# Nanobody mutations on a DUF6314 domain, one mutant at a time

The target is a DUF6314 domain-containing protein from Nocardioidaceae, and the chain used here may be just one domain of it.

Target sequence: MGTEPLPTDLLGTWTLTRVVDDHLTGERRDVVGVTTLAVESPDRVRWSEEGTMTWAGRSVPVSRTLYVERAGETWEVTFSDGRPFHPWSVGHRVGHPCGADHYDGLIEVGPEGWSVEWRATGPEKDYVMTTVHSDRRAARRSSD

The site is a face of β-strands with loops at its edge. Greasy and aromatic residues (V20, M53, W55, V60, V62, Y127, M129) sit among charged ones (D22, E27, R29, E124), while F79, S80, D81 and R83 line a neighbouring loop.

The binder is a nanobody, numbered sequentially along the chain shown.

Starting nanobody: EVQLVESGGGLVQAGGSLRLSCVASGITNGLKSMAWYRQPPGNERDWVATIARDKTDYADSVKGRFTVSRDNAKNTLYLQMNSLEPEDTATYYCWDINWFIWGQGTLVTVSS

CDR3 lies across the strands, CDR1 reaches S63 and P61 as well as the loop, and framework residues Y37 and R45 add polar contacts. Every structure and every binding result below is a computational prediction, not a laboratory measurement. Each mutant is compared with the incumbent, the best design so far, and replaces it only by beating it.

## T28→H with S33→T

Q: In CDR1, T28 rests against the target's D81, and S33 hydrogen-bonds to the backbone of P61. Does the mutant carrying T28→H and S33→T bind more tightly than the incumbent?

A: No, it is predicted to bind less tightly. The model finds no reliable placement for the mutant, so neither new side chain has contacts to interpret. One possible reason is that the bulkier side chains fit less easily. The starting design remains the incumbent.

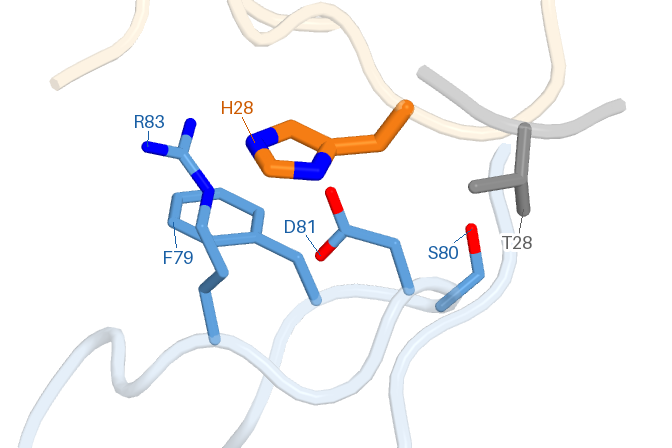
Close-up of T28→H near target residues F79, S80, D81 and R83, with the old side chain gray, the new one orange and the target's residues blue. Throughout, dashed lines are the polar contacts of just the one model drawn; the discussion ignores those that don't recur across predictions.

## T28→P, S33→N, R53→Y and W95→K

Q: T28 and S33 have the same roles as before. R53 in CDR2 lies on the target's P61, and W95 in CDR3 lies against R29 and W55. Would a mutant with all four mutations be preferred over the incumbent?

A: No, the incumbent is predicted to bind far better. Again no dependable pose emerges. W95→K does set a positive charge where the incumbent meets the target's positive R29, which probably hurts, but the four mutations can't be separated. The incumbent stays.

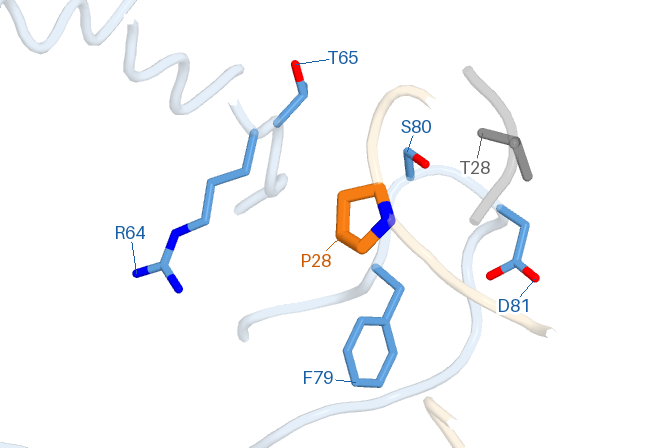
T28→P laid onto the earlier design's pose, near target residues R64, T65, F79, S80 and D81.

## W95→E with N98→D

Q: W95 lies against the target's R29 and W55. N98, also in CDR3, touches S63 and hydrogen-bonds to its backbone. Good or bad for binding: W95→E together with N98→D?

A: Good, and by a large margin in the prediction. E95 forms a salt bridge with the target's R29, while D98 keeps N98's contacts with S63. Opposite charges meeting at R29 are a likely contributor, though the two mutations are not tested apart. Both carry forward in the new incumbent.

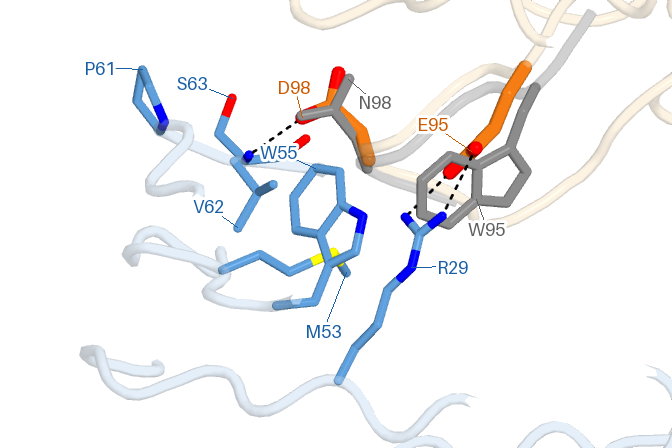
Close-up of W95→E and N98→D near target residues R29, M53, W55, P61, V62 and S63.

## D98→L

Q: D98 now hydrogen-bonds to the backbone of the target's S63. How does D98→L alter recognition of the target?

A: Recognition is predicted to worsen. L98 touches V62, S63 and R64, but the hydrogen bond is gone. Leucine's side chain cannot make one, which probably explains the loss. D98 stays in the incumbent.

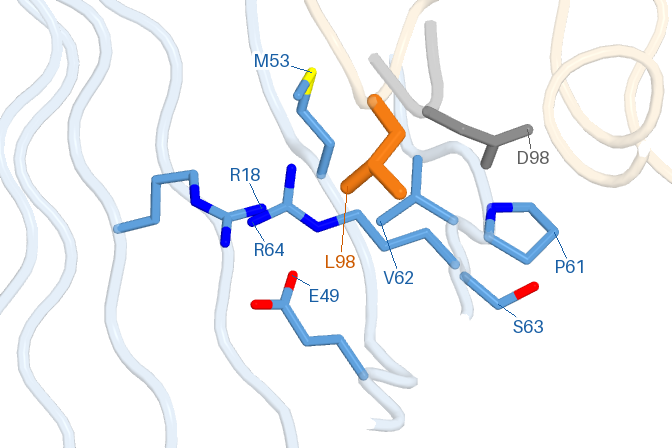
Close-up of D98→L near target residues R18, E49, M53, P61, V62, S63 and R64.

## A52→V

Q: A52 in CDR2 sits against the target's P61. Does A52→V give better affinity than the incumbent has?

A: No, the predicted affinity is poorer. V52 still touches P61, and the nanobody's I97 even picks up V62. The contacts don't explain the drop; valine's extra bulk may be unwelcome here. A52 stays.

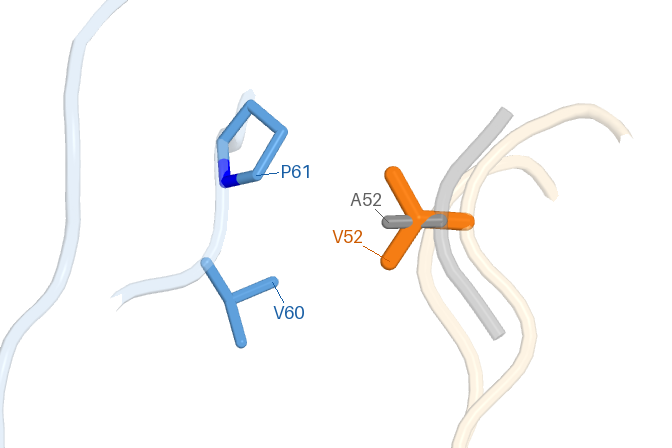
Close-up of A52→V near target residues V60 and P61.

## F100→L

Q: F100 in CDR3 touches the target's V20, R29, Y127 and M129, and its backbone hydrogen-bonds to Y127. Evaluate how F100→L affects this binder compared with the incumbent.

A: It probably outperforms the incumbent. L100 keeps V20 and Y127 but gives up R29, M129 and the backbone hydrogen bond. Fewer contacts with a better prediction is a puzzle, and the listed contacts don't resolve it. The new incumbent carries L100.

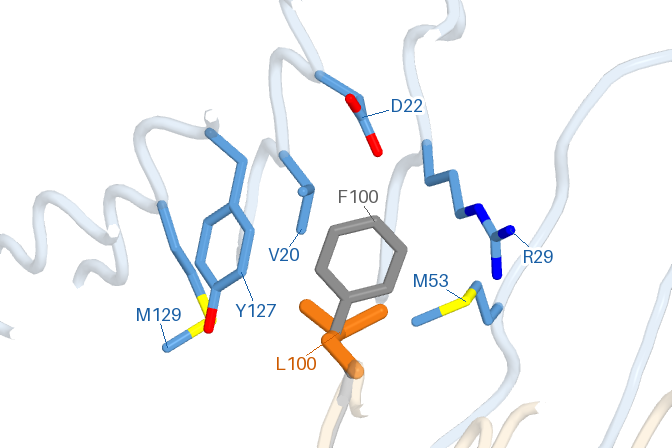
Close-up of F100→L near target residues V20, D22, R29, M53, Y127 and M129.

## N29→A, S33→T, D98→E and L100→D

Q: N29 in CDR1 grazes the target's T65 and S80. S33 and D98 hydrogen-bond to the backbones of P61 and S63, and L100 lies on V20 and Y127. Does this mutant bind more tightly than the incumbent?

A: No, it is predicted to bind far less tightly, with no trustworthy pose to read. L100→D places a charge beside greasy V20, a plausible source of trouble, but the blame can't be divided among four mutations. The incumbent stays.

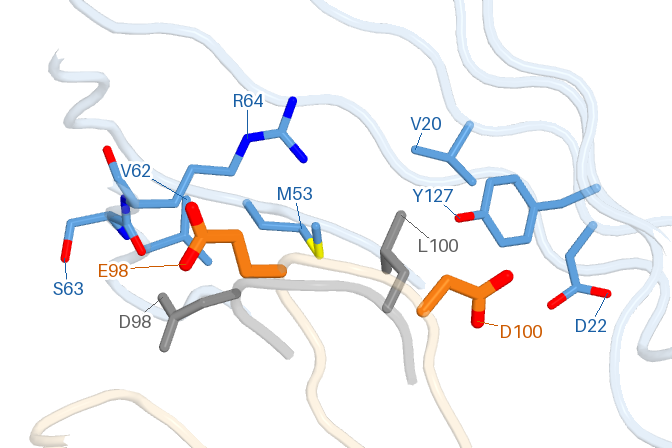
D98→E and L100→D laid onto the earlier design's pose, near target residues V20, D22, M53, V62, S63, R64 and Y127.

## N29→W, K32→R, S33→A and L100→S

Q: K32 in CDR1 hydrogen-bonds to the target's S63, while N29, S33 and L100 have the contacts just described. Would this mutant be preferred over the incumbent?

A: No, the incumbent is predicted to bind far better. The nanobody shifts on the target. W29 finds no lasting partner, R32 and A33 make only glancing contacts, and S100 keeps Y127 but loses V20. Alanine's side chain cannot replace the hydrogen bond S33 made to P61, which may contribute. The incumbent is unchanged.

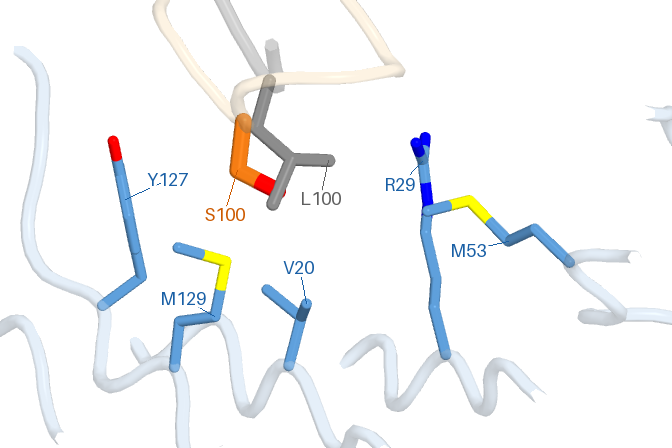
Close-up of L100→S near target residues V20, R29, M53, Y127 and M129.

## N29→V, S33→K, I97→F and I101→D

Q: I97 in CDR3 lies on the target's M53 and V60, and I101 brushes K125. N29 grazes T65 and S80, and S33 bonds to P61's backbone. Good or bad for binding: all four mutations at once?

A: Bad, by a wide margin in the prediction. The modelling gives no pose firm enough to show what the new residues touch. Lysine is far longer than the serine it replaces, so crowding near P61 is one possibility. The incumbent stays.

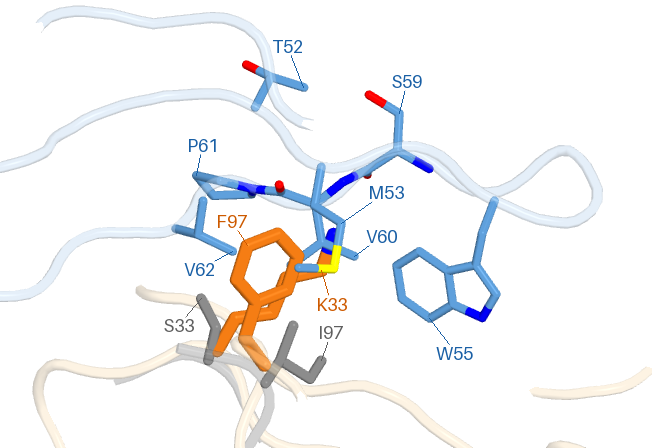
S33→K and I97→F laid onto the earlier design's pose, near target residues T52, M53, W55, S59, V60, P61 and V62.

## G26→S, T28→Y, E95→D and I97→F

Q: In CDR1, G26 grazes the target's R83 and T28 grazes S80. In CDR3, E95 is salt-bridged to R29, and I97 lies on M53 and V60. How does this set alter recognition?

A: Recognition is predicted to worsen greatly. Locally much looks sound: S26 hydrogen-bonds to D81 and R83, D95 keeps the salt bridge, and F97 reaches R29, M53, W55 and V60. Elsewhere, though, the nanobody's R45 loses its salt bridge with E124 and L100 loses Y127. Those losses may outweigh the gains. None of the four is kept.

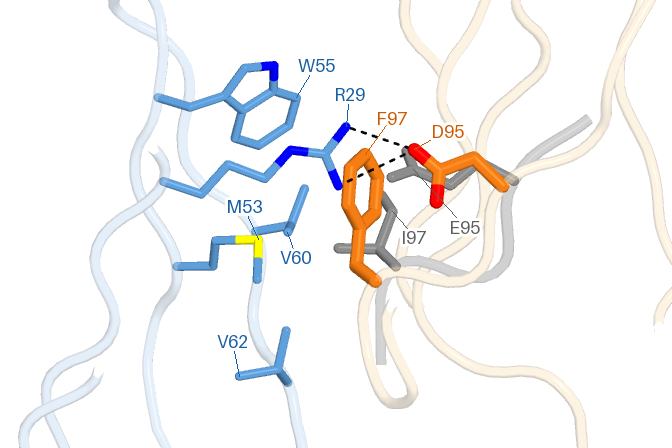
Close-up of E95→D and I97→F near target residues R29, M53, W55, V60 and V62.

## I97→D with I101→R

Q: I97 lies on the target's M53 and V60, and I101 brushes K125. Does this pair give better affinity than the incumbent has?

A: No, the predicted affinity is far poorer, and the model settles on no convincing pose. I97→D puts a charge against greasy residues, and I101→R brings a positive charge towards the target's positive K125. Either could hurt. Both isoleucines stay.

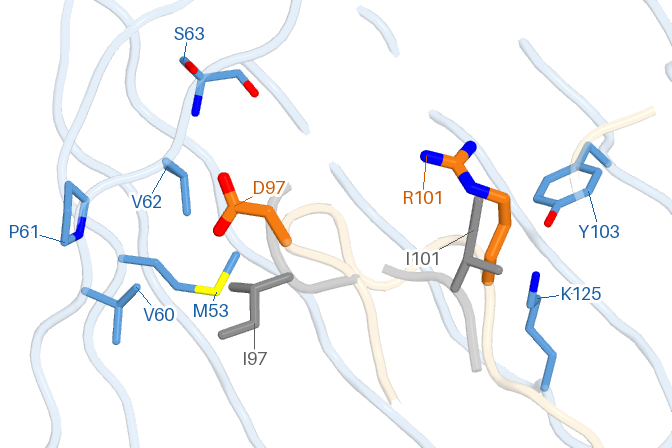
I97→D and I101→R laid onto the earlier design's pose, near target residues M53, V60, P61, V62, S63, Y103 and K125.

## I27→S with D98→L

Q: I27 in CDR1 lies against the target's F79 and D81, and D98 hydrogen-bonds to S63's backbone. Evaluate how this pair affects the binder compared with the incumbent.

A: It probably underperforms the incumbent. S27 keeps F79 but loses D81, and L98 touches V62 and R64 without the hydrogen bond to S63. That lost bond is a likely factor, as D98→L also does worse alone in an earlier background. The incumbent stays.

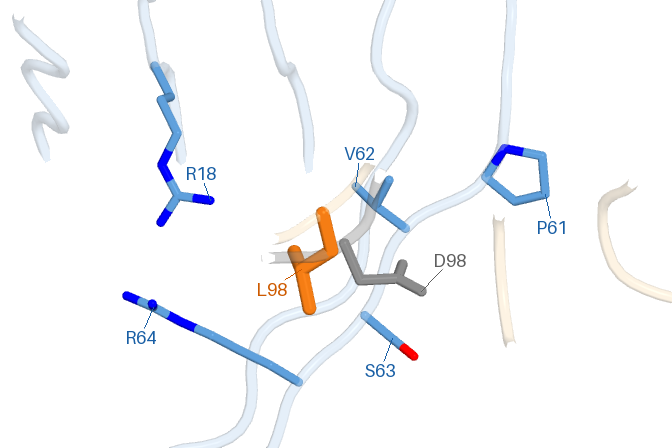
Close-up of D98→L near target residues R18, P61, V62, S63 and R64.

## G26→S

Q: G26 lightly touches the target's R83. Does G26→S alone make the nanobody bind more tightly than the incumbent?

A: No, it is predicted to bind about as tightly. S26 makes only light contact with D81 and R83, which fits so small a change. G26 remains in the incumbent.

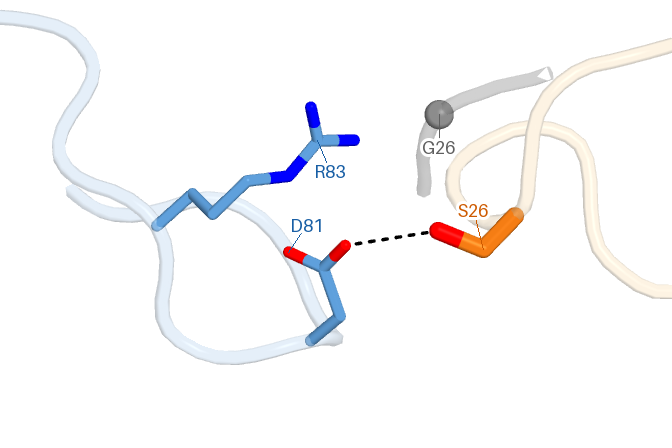
Close-up of G26→S near target residues D81 and R83.

## W99→Y

Q: W99 in CDR3 lies on the target's R64, L66 and F79. Would the W99→Y mutant be preferred over the incumbent?

A: No, neither is predicted to bind better. Y99 gives up L66, keeps R64 and F79, and gains a hydrogen bond to the backbone of T65. One aromatic ring replaces another, and the gain and loss may roughly cancel. W99 stays for now.

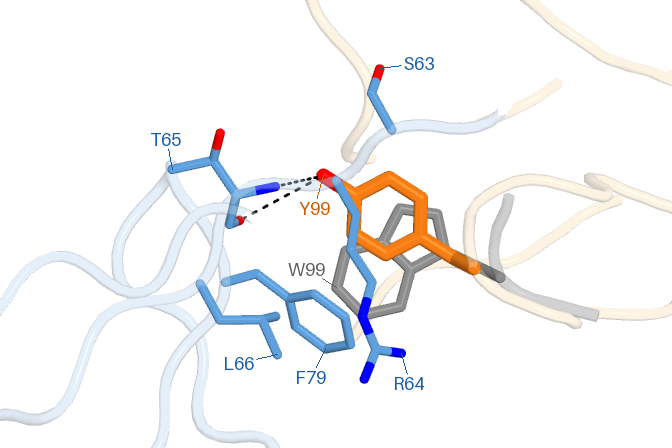
Close-up of W99→Y near target residues S63, R64, T65, L66 and F79.

## I27→P, N29→R, S33→R and D98→E

Q: I27 lies on the target's F79 and D81, N29 grazes T65 and S80, and S33 and D98 hydrogen-bond to the backbones of P61 and S63. Good or bad for binding: this foursome?

A: Bad, and heavily so in the prediction. No pose is solid enough to assign new contacts. S33→R swaps a small side chain for a long, charged one, which may not fit, but nothing here isolates it. The incumbent stays.

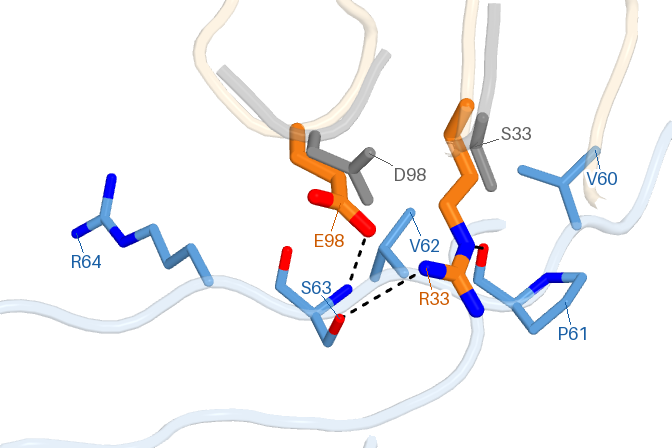
Close-up of S33→R and D98→E near target residues V60, P61, V62, S63 and R64.

## I27→Q with I97→Y

Q: I27 lies on the target's F79 and D81, and I97 on M53 and V60. How does this pair alter recognition?

A: Recognition is predicted to worsen. Q27 hydrogen-bonds to S80 in place of its old contacts, and Y97 trades M53 for W55. The nanobody's Y37 also loses its hydrogen bond to W55. Swapping greasy side chains for more polar ones may cost something at both positions. Both isoleucines stay.

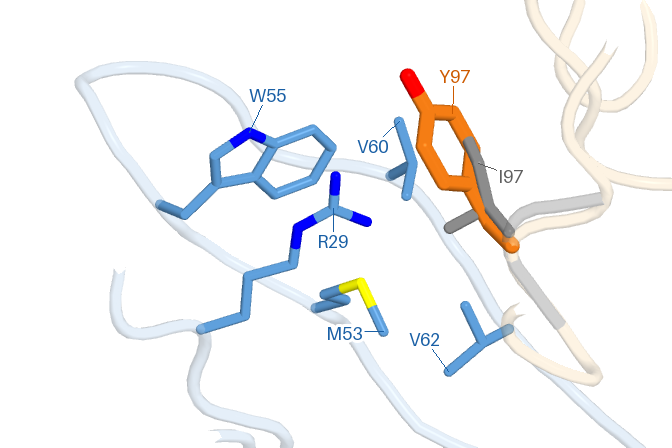
Close-up of I97→Y near target residues R29, M53, W55, V60 and V62.

## G26→S, N29→F, W99→Y and L100→F

Q: G26 and N29 make only light contacts, with the target's R83 and with T65 and S80. W99 lies on R64, L66 and F79, and L100 on V20 and Y127. Does this mutant have better affinity than the incumbent?

A: Yes, the predicted affinity is better. S26 hydrogen-bonds to D81, F29 lies on F79, Y99 bonds to T65's backbone, and F100 spans V20, D22, R29, Y127 and M129. The added aromatic contacts plausibly help. G26→S and W99→Y are each neutral alone, so the gain may come from N29→F, L100→F or the combination. All four carry forward.

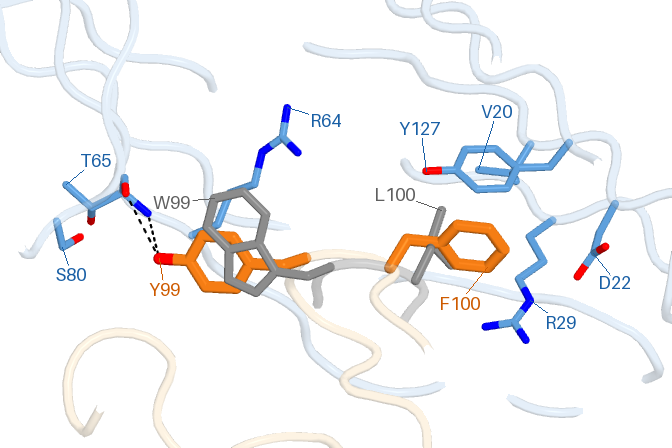
Close-up of W99→Y and L100→F near target residues V20, D22, R29, R64, T65, S80 and Y127.

## The final design

This last mutant is the best overall, and is predicted to bind far better than the starting nanobody. It differs from it by G26→S, N29→F, W95→E, N98→D and W99→Y; position 100 is phenylalanine again.

Final nanobody: EVQLVESGGGLVQAGGSLRLSCVASSITFGLKSMAWYRQPPGNERDWVATIARDKTDYADSVKGRFTVSRDNAKNTLYLQMNSLEPEDTATYYCEDIDYFIWGQGTLVTVSS

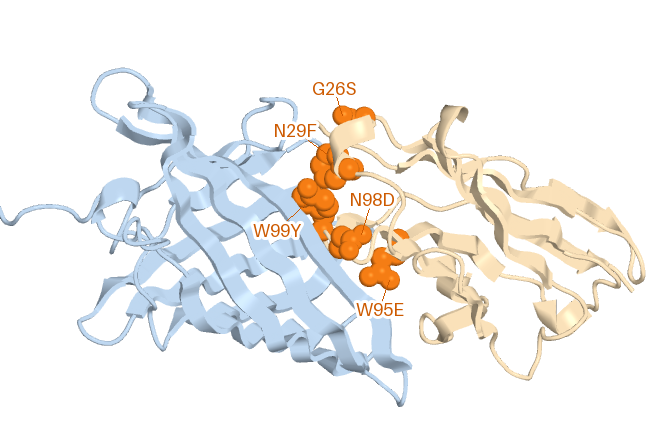
The whole final complex, target pale blue and nanobody pale orange, with the side chains that differ from the start as orange spheres.

## What this target wants from a binder

The predictions favor a CDR3 that mixes charge with grease. At position 95 they favor glutamate, salt-bridged to the target's R29, though it arrives together with N98→D. At 98 they favor aspartate, bonded to S63's backbone: leucine does worse alone, and glutamate appears only in failing groups. Position 97 seems to want isoleucine against M53 and V60, since phenylalanine, tyrosine and aspartate all appear in losing mutants, though never alone.

Position 100 depends on context. Leucine beats phenylalanine in one background, yet phenylalanine returns in the winning group. Aspartate and serine appear only in poor groups, so a greasy side chain looks safest beside V20 and Y127. At 99, tryptophan and tyrosine are about equal.

In CDR1, a small serine at 33, bonded to P61's backbone, is the cautious choice, as every group that replaces it loses. Phenylalanine at 29 is promising against F79, but untested alone. Position 26 accepts glycine or serine. In CDR2, alanine at 52 is favored over valine.

The framework contacts from Y37 to E27, R29 and W55, and from R45 to E124, are never mutated here, but they persist in the final model and look worth keeping. The predictions advise most caution about charge against the M53 and V60 patch, and about bulky replacements for S33.